The target is a DUF1573 domain-containing protein from Desulfobacula sp., possibly a single domain of it. The site is a patch of strands and adjoining loops, rich in lysine and arginine, with some acidic and hydrophobic side chains among them.

Target sequence: MKKKTIFYLIWVIVFSISSCYAQDWELIGEKSVVGKKKVTDIEINNQGTSYKKIRFGVKNTALTIRKIIAYSQDGQKYEIDSPSYIKKDEFSPSISFSEKGIKLIKVRLIYRTKRHVIVQLYGIKAST

Starting binder, a 122-residue nanobody: EVQLQASGGGLVQAGGSLRLSCAASGSSFKVLDMAWYRQSPGKERELVAKSYFEHTYLADSVKGRFTISNDAAKNTVDLQMNSLKPEDTAVYYCNAEIVYDGDPDGDVEDVWGQGTQVTVSS

Modelled complex:
């Protein structure tokens, strides 16, 4: 009884800690692009949702990001001159906004790739 | 080099209307977005209206009075200004975000018009 009860408590604690530790990254946009183009826009259905962090994932092939421009619902734009190289099935470094976040409507990428790439945009919601 | 040419400013009575127009011209470029900004004496330049994709931004001070429209085939953006107030008096600037076709290291560039004066008398 005591050993099984302690095992359950440890299991619940580990499970709870894992849930609290897990990042709440959600897929908020996706775009398929080719190497001949160097600028693309990833649109987000941002129905008043504020995001405090974003990052990119890539599928099919690697992607070089040269510049990122984030556009908010209030008309502000945020230029992020943070070049990165993202291998297939990996994530970019995260980009942080304020703790209140921004109501994101689209992200513009200036990029390079050799062939077709699927670019996935992930975000973490700001606290309400 | 891309140039923006704006027209349509002038003097108007309060409650009147003006239409500003702006055209981008040049070689081997693509317009991504176009916008109207304004600057009053002693104030910072502010975004008035921007047209991109299916979304349109309008500053709170002009909502319901101003309308932005663009013609992608002509690389033009228009600002229809109705029910004008003395507070709308400013120099209005056209802006375009562009990319050049033949530049392998190309970036998105902001191009600005010369500005056009709008004066609303009370």
């Amino acid at each position: 009884m005591k050993k099984k009860t302690i095992f359950y408590l440890i299991w619940v604690i580990v499970f709870s800690i894992s849930s609290c530790y897990a990042q709440d990254w959600e897929l908020i946009g996706e775009k398929s692009v080719v190497g001949k183009k160097k600028v693309t826009d990833i649109e987000i259905n941002n129905q008043g949702t504020s995001y405090k962090k974003i990052r990119f994932g890539v599928k099919n092939t690697a992607l070089t990001i040269r510049k990122i421009i984030a556009y908010s619902q209030d008309g502000q734009k945020y230029e992020i001159d943070s070049p990165s190289y993202i291998k297939k099935d990996e994530f970019s470094p995260s980009i942080s906004f304020s703790e209140k976040g921004i109501k994101l409507i689209k992200v513009r990428l200036i990029y390079r790739t050799k062939r077709h790439v699927i670019v996935q945009l992930y975000g973490i919601k700001a606290s309400t | 080099e891309v140039q923006l040419q704006a027209s349509g400013g002038g003097l108007v009575q309060a409650g009147g209307s003006l239409r500003l127009s702006c055209a981008a011209s040049g070689s081997s470029f693509k317009v991504l977005d176009m916008a109207w900004y304004r600057q009053s004496p002693g104030k910072e330049r502010e975004l008035v209206a921007k047209s991109y994709f299916e979304h349109t931004y309008l500053a709170d001070s002009v909502k319901g009075r101003f309308t932005i429209s663009n013609d992608a085939a002509k690389n033009t953006v228009d600002l229809q200004m109705n029910s004008l107030k003395p507070e709308d008096t400013a120099v209005y600037y056209c802006n375009a975000e562009i990319v050049y076709d033949g530049d392998p290291d190309g970036d998105v560039e902001d191009v600005w018009g010369q500005g056009t004066q709008v004066t609303v008398s009370s």

Numbering is sequential along each chain, with no antibody scheme. All structures and binding outcomes here are computational estimates, and none has been measured.

## Round 1: p.Val108Ile

In the presence of p.Val108Ile, predicted binding appears greatly diminished. Val108, in the binder's CDR3, rests against target Val39 and Ile110, whereas the isoleucine variant has no reliable docked arrangement. One extra methylene may be more than this hydrophobic spot can hold.

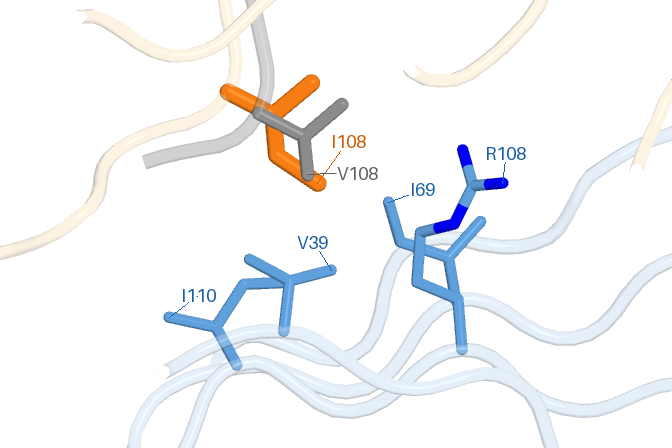
p.Val108Ile near target Val39, Arg108 and Ile110, with the old side chain gray, the new one orange and target residues blue. Throughout, dashed lines are the polar contacts of just the one model drawn; the description keeps to bonds found in a majority of the models.

## Round 2: p.Asp107Asn

On this prediction, p.Asp107Asn would make binding weaker. CDR3 Asp107 lies against target Lys67 and forms a salt bridge with it. Asparagine keeps the shape but drops the charge, which plausibly explains why the variant cannot be placed with confidence.

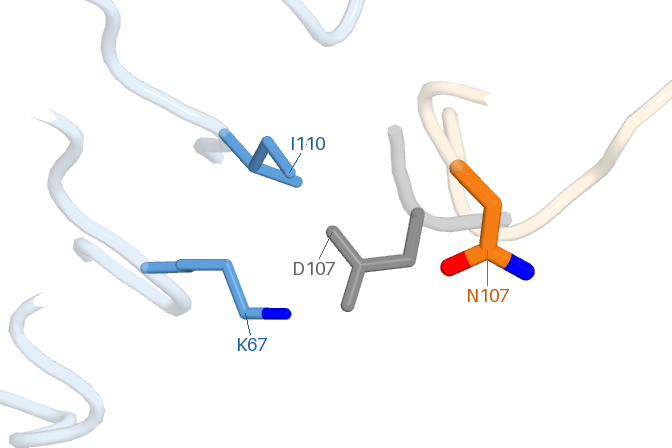
p.Asp107Asn beside target Lys67 and Ile110.

## Round 3: p.Pro104Arg

As a variant of the running best, p.Pro104Arg is predicted to be a much weaker binder. The backbone of CDR3 Pro104 hydrogen-bonds to target Arg112, and the variant has no dependable binding mode. Arginine may both loosen the loop and bring positive charge too near a basic surface.

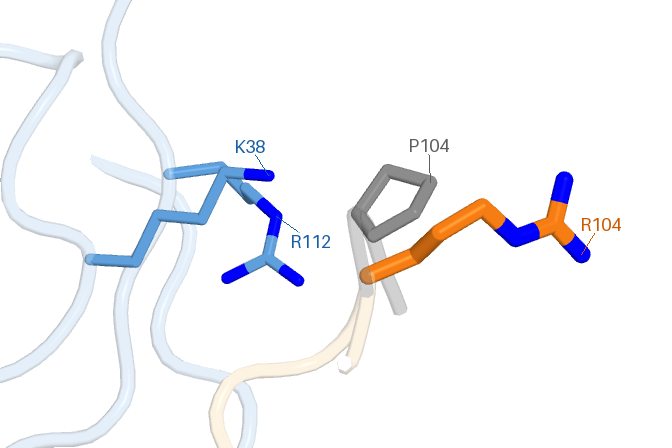
p.Pro104Arg with target Lys38 and Arg112.

## Round 4: p.Phe53Gly

Per the model, p.Phe53Gly probably enhances recognition of the target by a wide margin. CDR2 Phe53 leans on target Glu43, while glycine only grazes target Lys106. Binder Tyr52 gains a hydrogen bond to the backbone of target Ser72, and binder His55 gains one to Glu43, although binder Asp107 stops packing against the target's Lys67.

Removing a bulky ring from beside a carboxylate seems to let CDR2 settle more closely. This variant becomes the running best.

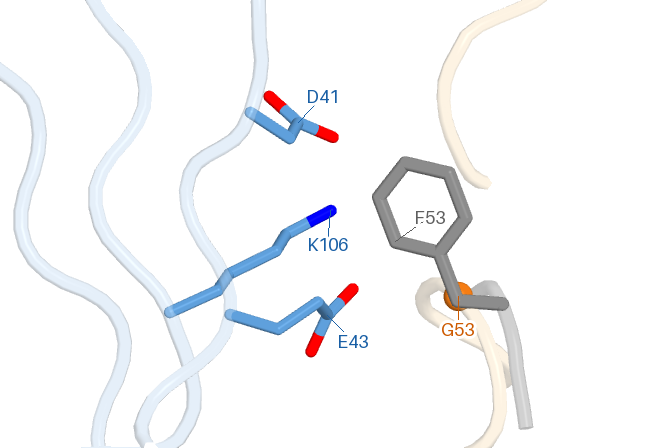
p.Phe53Gly near target Asp41, Glu43 and Lys106.

## Round 5: p.Glu97Asp/p.Asp105Glu

Predicted binding by the p.Glu97Asp/p.Asp105Glu variant trails far behind the running best. In CDR3, Glu97 packs against and hydrogen-bonds to target Tyr71 while forming salt bridges with target Lys77 and Arg108. Binder Asp105 pairs with target Arg66 and Arg112.

Both charges survive, yet no convincing complex emerges. Side-chain reach probably matters, though either substitution could be responsible.

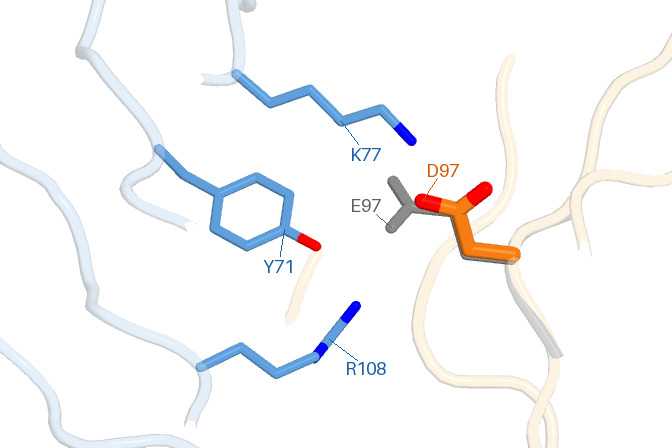
p.Glu97Asp with target Tyr71, Lys77 and Arg108, the variant laid onto the earlier design's pose.

## Round 6: p.Gly106Trp

p.Gly106Trp in the binder is expected to lower affinity sharply. CDR3 Gly106 sits just within reach of target Lys38, Val39, Arg66 and Ile110. With tryptophan the docking becomes uncertain, suggesting that the loop lacks room for an indole or needs glycine's backbone freedom.

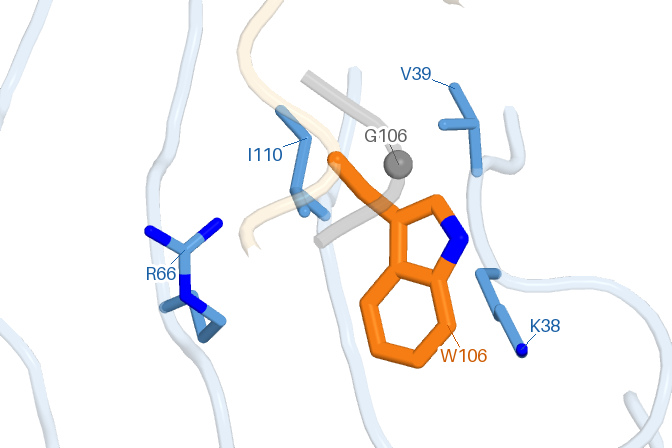
p.Gly106Trp among target Lys38, Val39, Arg66 and Ile110.

## Round 7: p.Tyr52Met

With p.Tyr52Met, modelled binding appears enhanced. CDR2 Tyr52 contacts target Tyr71, Ile105 and Lys106 and hydrogen-bonds to the Ser72 backbone. Methionine instead nestles against Tyr71 and target Gly75. Binder Asp107 regains its packing with target Lys67, while binder His55 loses hydrogen bonds to target Glu43 and Gln47.

A flexible, nonpolar chain may fit here well enough to outweigh the lost bonds. The substitution is carried forward.

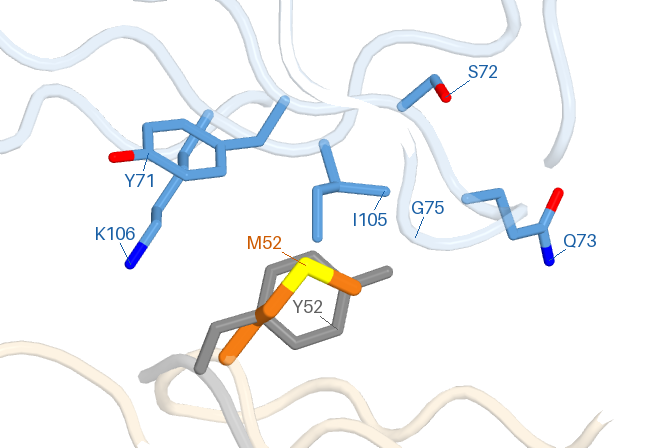
p.Tyr52Met with target Tyr71, Ser72, Gly75, Ile105 and Lys106.

## Round 8: p.Leu32Ser/p.Glu54Leu

On this prediction, p.Leu32Ser/p.Glu54Leu would make binding far weaker. CDR1 Leu32 lies along target Arg108, and CDR2 Glu54 only skims target Glu43. The variant has no trustworthy placement. Serine may give up useful nonpolar contact with the arginine, and leucine may suit an acidic neighbour poorly, but the two effects cannot be separated.

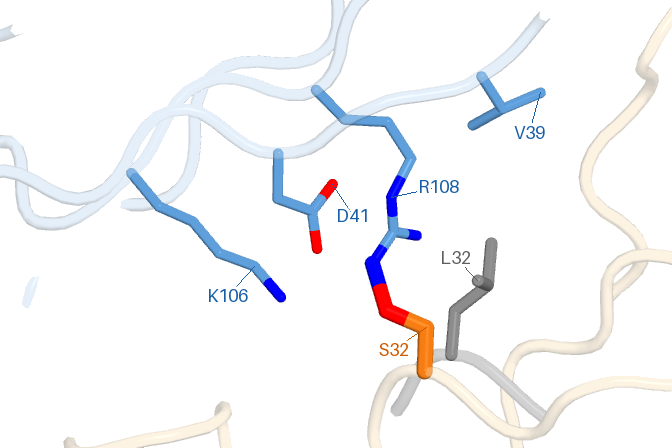
p.Leu32Ser near target Val39, Asp41, Lys106 and Arg108.

## Round 9: p.Glu97Val

Relative to the running best, p.Glu97Val is computed to be a far weaker binder. Valine can make neither the hydrogen bond from binder Glu97 to target Tyr71 nor its salt bridges to target Lys77 and Arg108, and no clear binding mode remains. This substitution comes alone, so it points directly to the value of the glutamate.

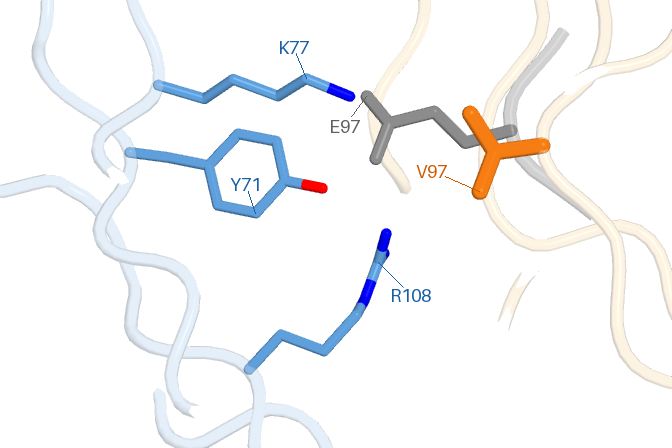
p.Glu97Val facing target Tyr71, Lys77 and Arg108.

## Round 10: p.Glu54Ser/p.His55Tyr

Per the model, p.Glu54Ser/p.His55Tyr probably improves recognition. Where binder Glu54 hardly reaches target Glu43, serine hydrogen-bonds to it through both backbone and side chain. Binder His55 contacts target Ile105; tyrosine keeps that contact, adds packing against target Gln73 and hydrogen-bonds to its backbone. Elsewhere, binder Asp103 loses a backbone hydrogen bond to target Lys38, and binder Asp110 is no longer close to the like-charged target Glu79.

Replacing an acid near Glu43 with a donor makes chemical sense, as does the longer aromatic side chain, but they share the credit. Both join the running best.

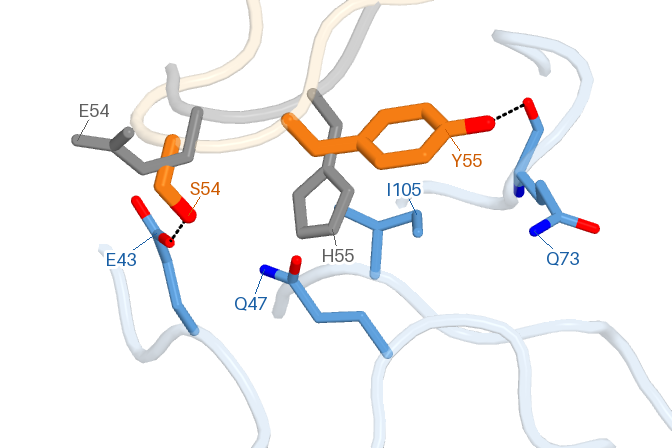
p.Glu54Ser/p.His55Tyr with target Glu43, Gln47, Gln73 and Ile105.

## Round 11: p.Asp33Trp/p.Glu97Leu

Modelled binding by p.Asp33Trp/p.Glu97Leu falls far short of the running best. CDR1 Asp33 forms salt bridges with target Lys106 and Arg108, despite lying near target Asp41. Binder Glu97 engages target Tyr71, Lys77 and Arg108. With both acids made hydrophobic, the complex is no longer confidently predicted. Losing Glu97 could be enough, so the contribution of Asp33 remains unresolved.

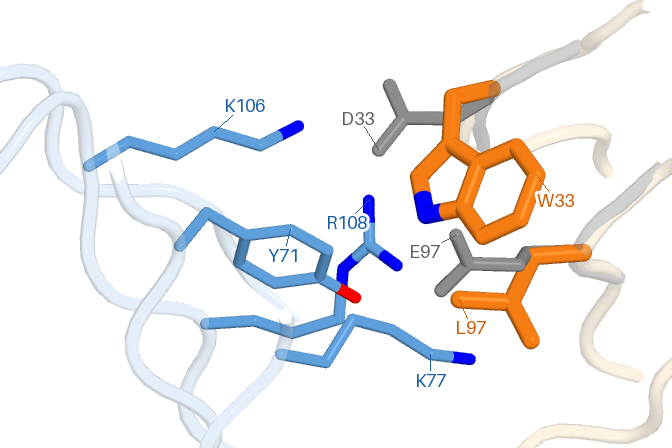
p.Asp33Trp/p.Glu97Leu with target Tyr71, Lys77, Lys106 and Arg108, the variant laid onto the earlier design's pose.

## Round 12: p.Gly102Leu

p.Gly102Leu is expected to leave affinity essentially intact. Neither glycine nor leucine at this CDR3 position makes a consistent contact with the target, so the added bulk presumably has nothing to grip or collide with. The running best keeps glycine.

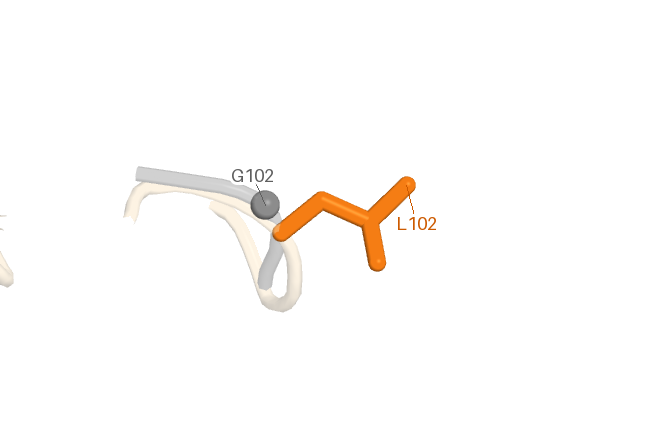
p.Gly102Leu, with no target residue close enough to draw.

## Round 13: p.Glu109Tyr

In the presence of p.Glu109Tyr, predicted binding appears unaffected. This CDR3 position makes no lasting target contact with either side chain. An acid seems to matter only where it has a partner, even against so basic a site. The substitution is not kept.

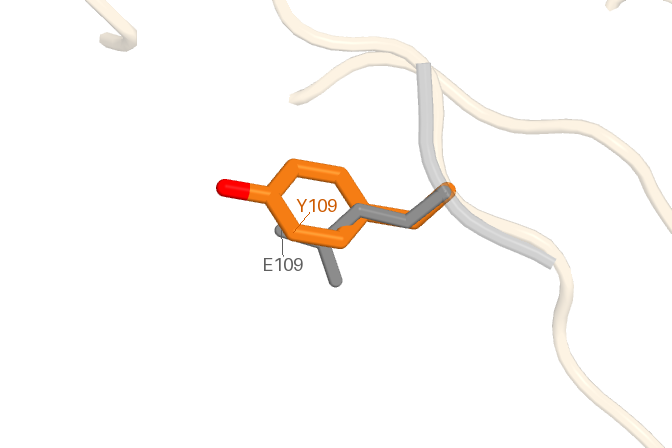
p.Glu109Tyr, with no target residue near enough to show.

## Round 14: p.Lys50Gln

On this prediction, p.Lys50Gln would make binding much weaker. CDR2 Lys50 only brushes target Tyr71, and glutamine only brushes target Lys77, so direct contacts explain little. However, binder Asp110 loses its salt bridge to Lys77. Lys50 may help position the binder's nearby acids, even though it lies close to that like-charged target lysine in the starting design.

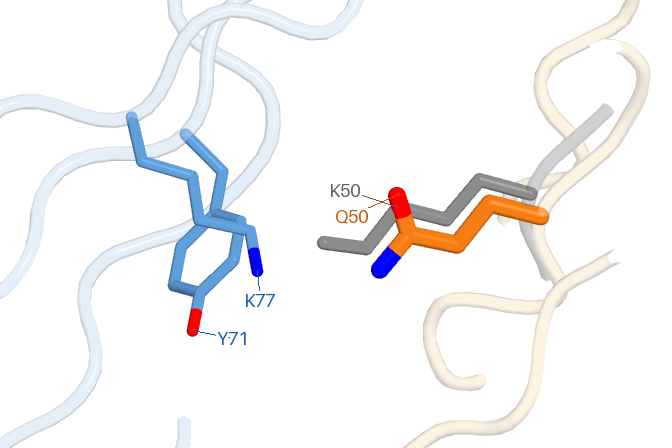
p.Lys50Gln beside target Tyr71 and Lys77.

## Round 15: p.Thr56Ala

As a variant of the running best, p.Thr56Ala is predicted to bind about equally well. Although its CDR2 neighbours touch the target, neither threonine nor alanine here does so consistently, which fits a side chain pointing away from the interface. Threonine stays.

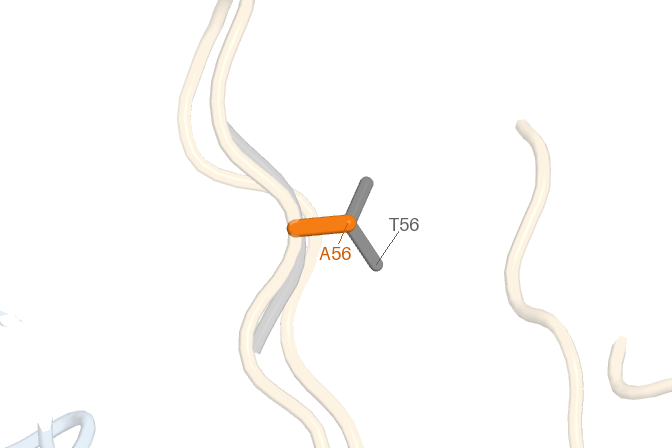
p.Thr56Ala, with no target residue within drawing range.

## Round 16: p.Gly53Ala

Per the model, p.Gly53Ala probably leaves recognition intact. Binder Gly53 lightly touches target Glu43 and Lys106, and alanine only the former. Binder Met52 gains packing against Lys106, but binder Ser54 loses its backbone hydrogen bond to Glu43, and binder Asp110 again approaches target Glu79.

Together with round 4, this suggests that small size matters more here than glycine's flexibility. The running best retains glycine.

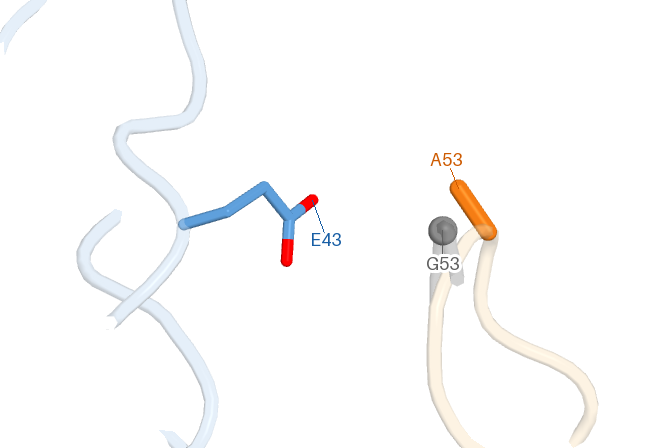
p.Gly53Ala next to target Glu43.

## Round 17: p.Tyr55Asn

Predicted binding by the p.Tyr55Asn variant trails that of the running best. Asparagine still touches target Ile105 but loses the tyrosine's packing and backbone hydrogen bond with target Gln73. Binder Met52 picks up contact with target Lys106, evidently without making up the difference. The shorter side chain probably cannot span Ile105 and Gln73, so tyrosine stays.

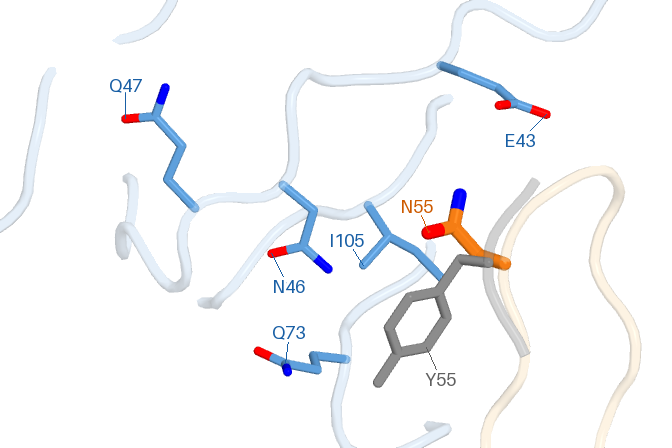
p.Tyr55Asn with target Glu43, Gln47, Gln73 and Ile105.

## The final design and what the target wants

The overall best is the round 10 design, carrying p.Tyr52Met/p.Phe53Gly/p.Glu54Ser/p.His55Tyr. Its interface is confidently modelled, and it is predicted to bind far better than the start.

Final sequence: EVQLQASGGGLVQAGGSLRLSCAASGSSFKVLDMAWYRQSPGKERELVAKSMGSYTYLADSVKGRFTISNDAAKNTVDLQMNSLKPEDTAVYYCNAEIVYDGDPDGDVEDVWGQGTQVTVSS

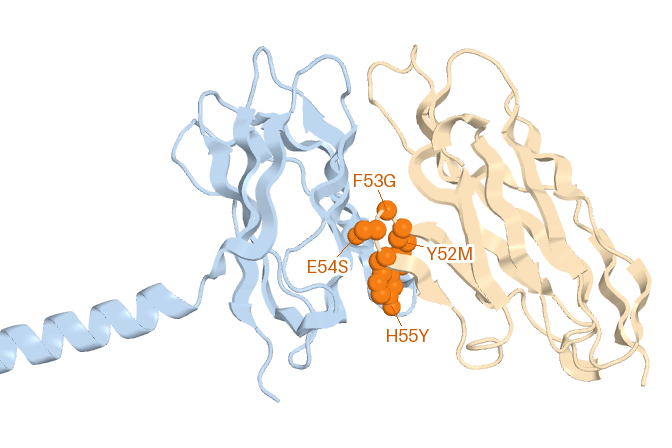
The whole final complex, with the target pale blue, the binder pale orange and side chains that differ from the start as orange spheres.

The predictions favor acids placed precisely against the target's basic residues. Binder Glu97 has the clearest support, engaging target Tyr71, Lys77 and Arg108. Binder Asp33 pairs with target Lys106 and Arg108, Asp105 with Arg66 and Arg112, and Asp110 with Lys77, though none of these three is tested alone. Binder Asp107 is preferred over asparagine in the starting design, but its salt bridge is absent from the final interface.

In CDR2, the predictions favor flexible, nonpolar Met52 against target Tyr71 and Gly75, a small residue at 53, and Ser54 donating hydrogen bonds to target Glu43 alongside Tyr55 spanning target Gln73 and Ile105. They also favor keeping binder Lys50, despite its slight direct contact. Binder Leu32 on target Arg108, and binder Leu47 and Tyr57 around target Gly75, supply further packing.

The changes to avoid, on these predictions, are removing the carboxylate at binder position 97, adding bulk at Gly106 or Val108, putting arginine in place of Pro104, and returning phenylalanine to position 53. Binder positions 56, 102 and 109 tolerate the substitutions tried but offer no predicted gain.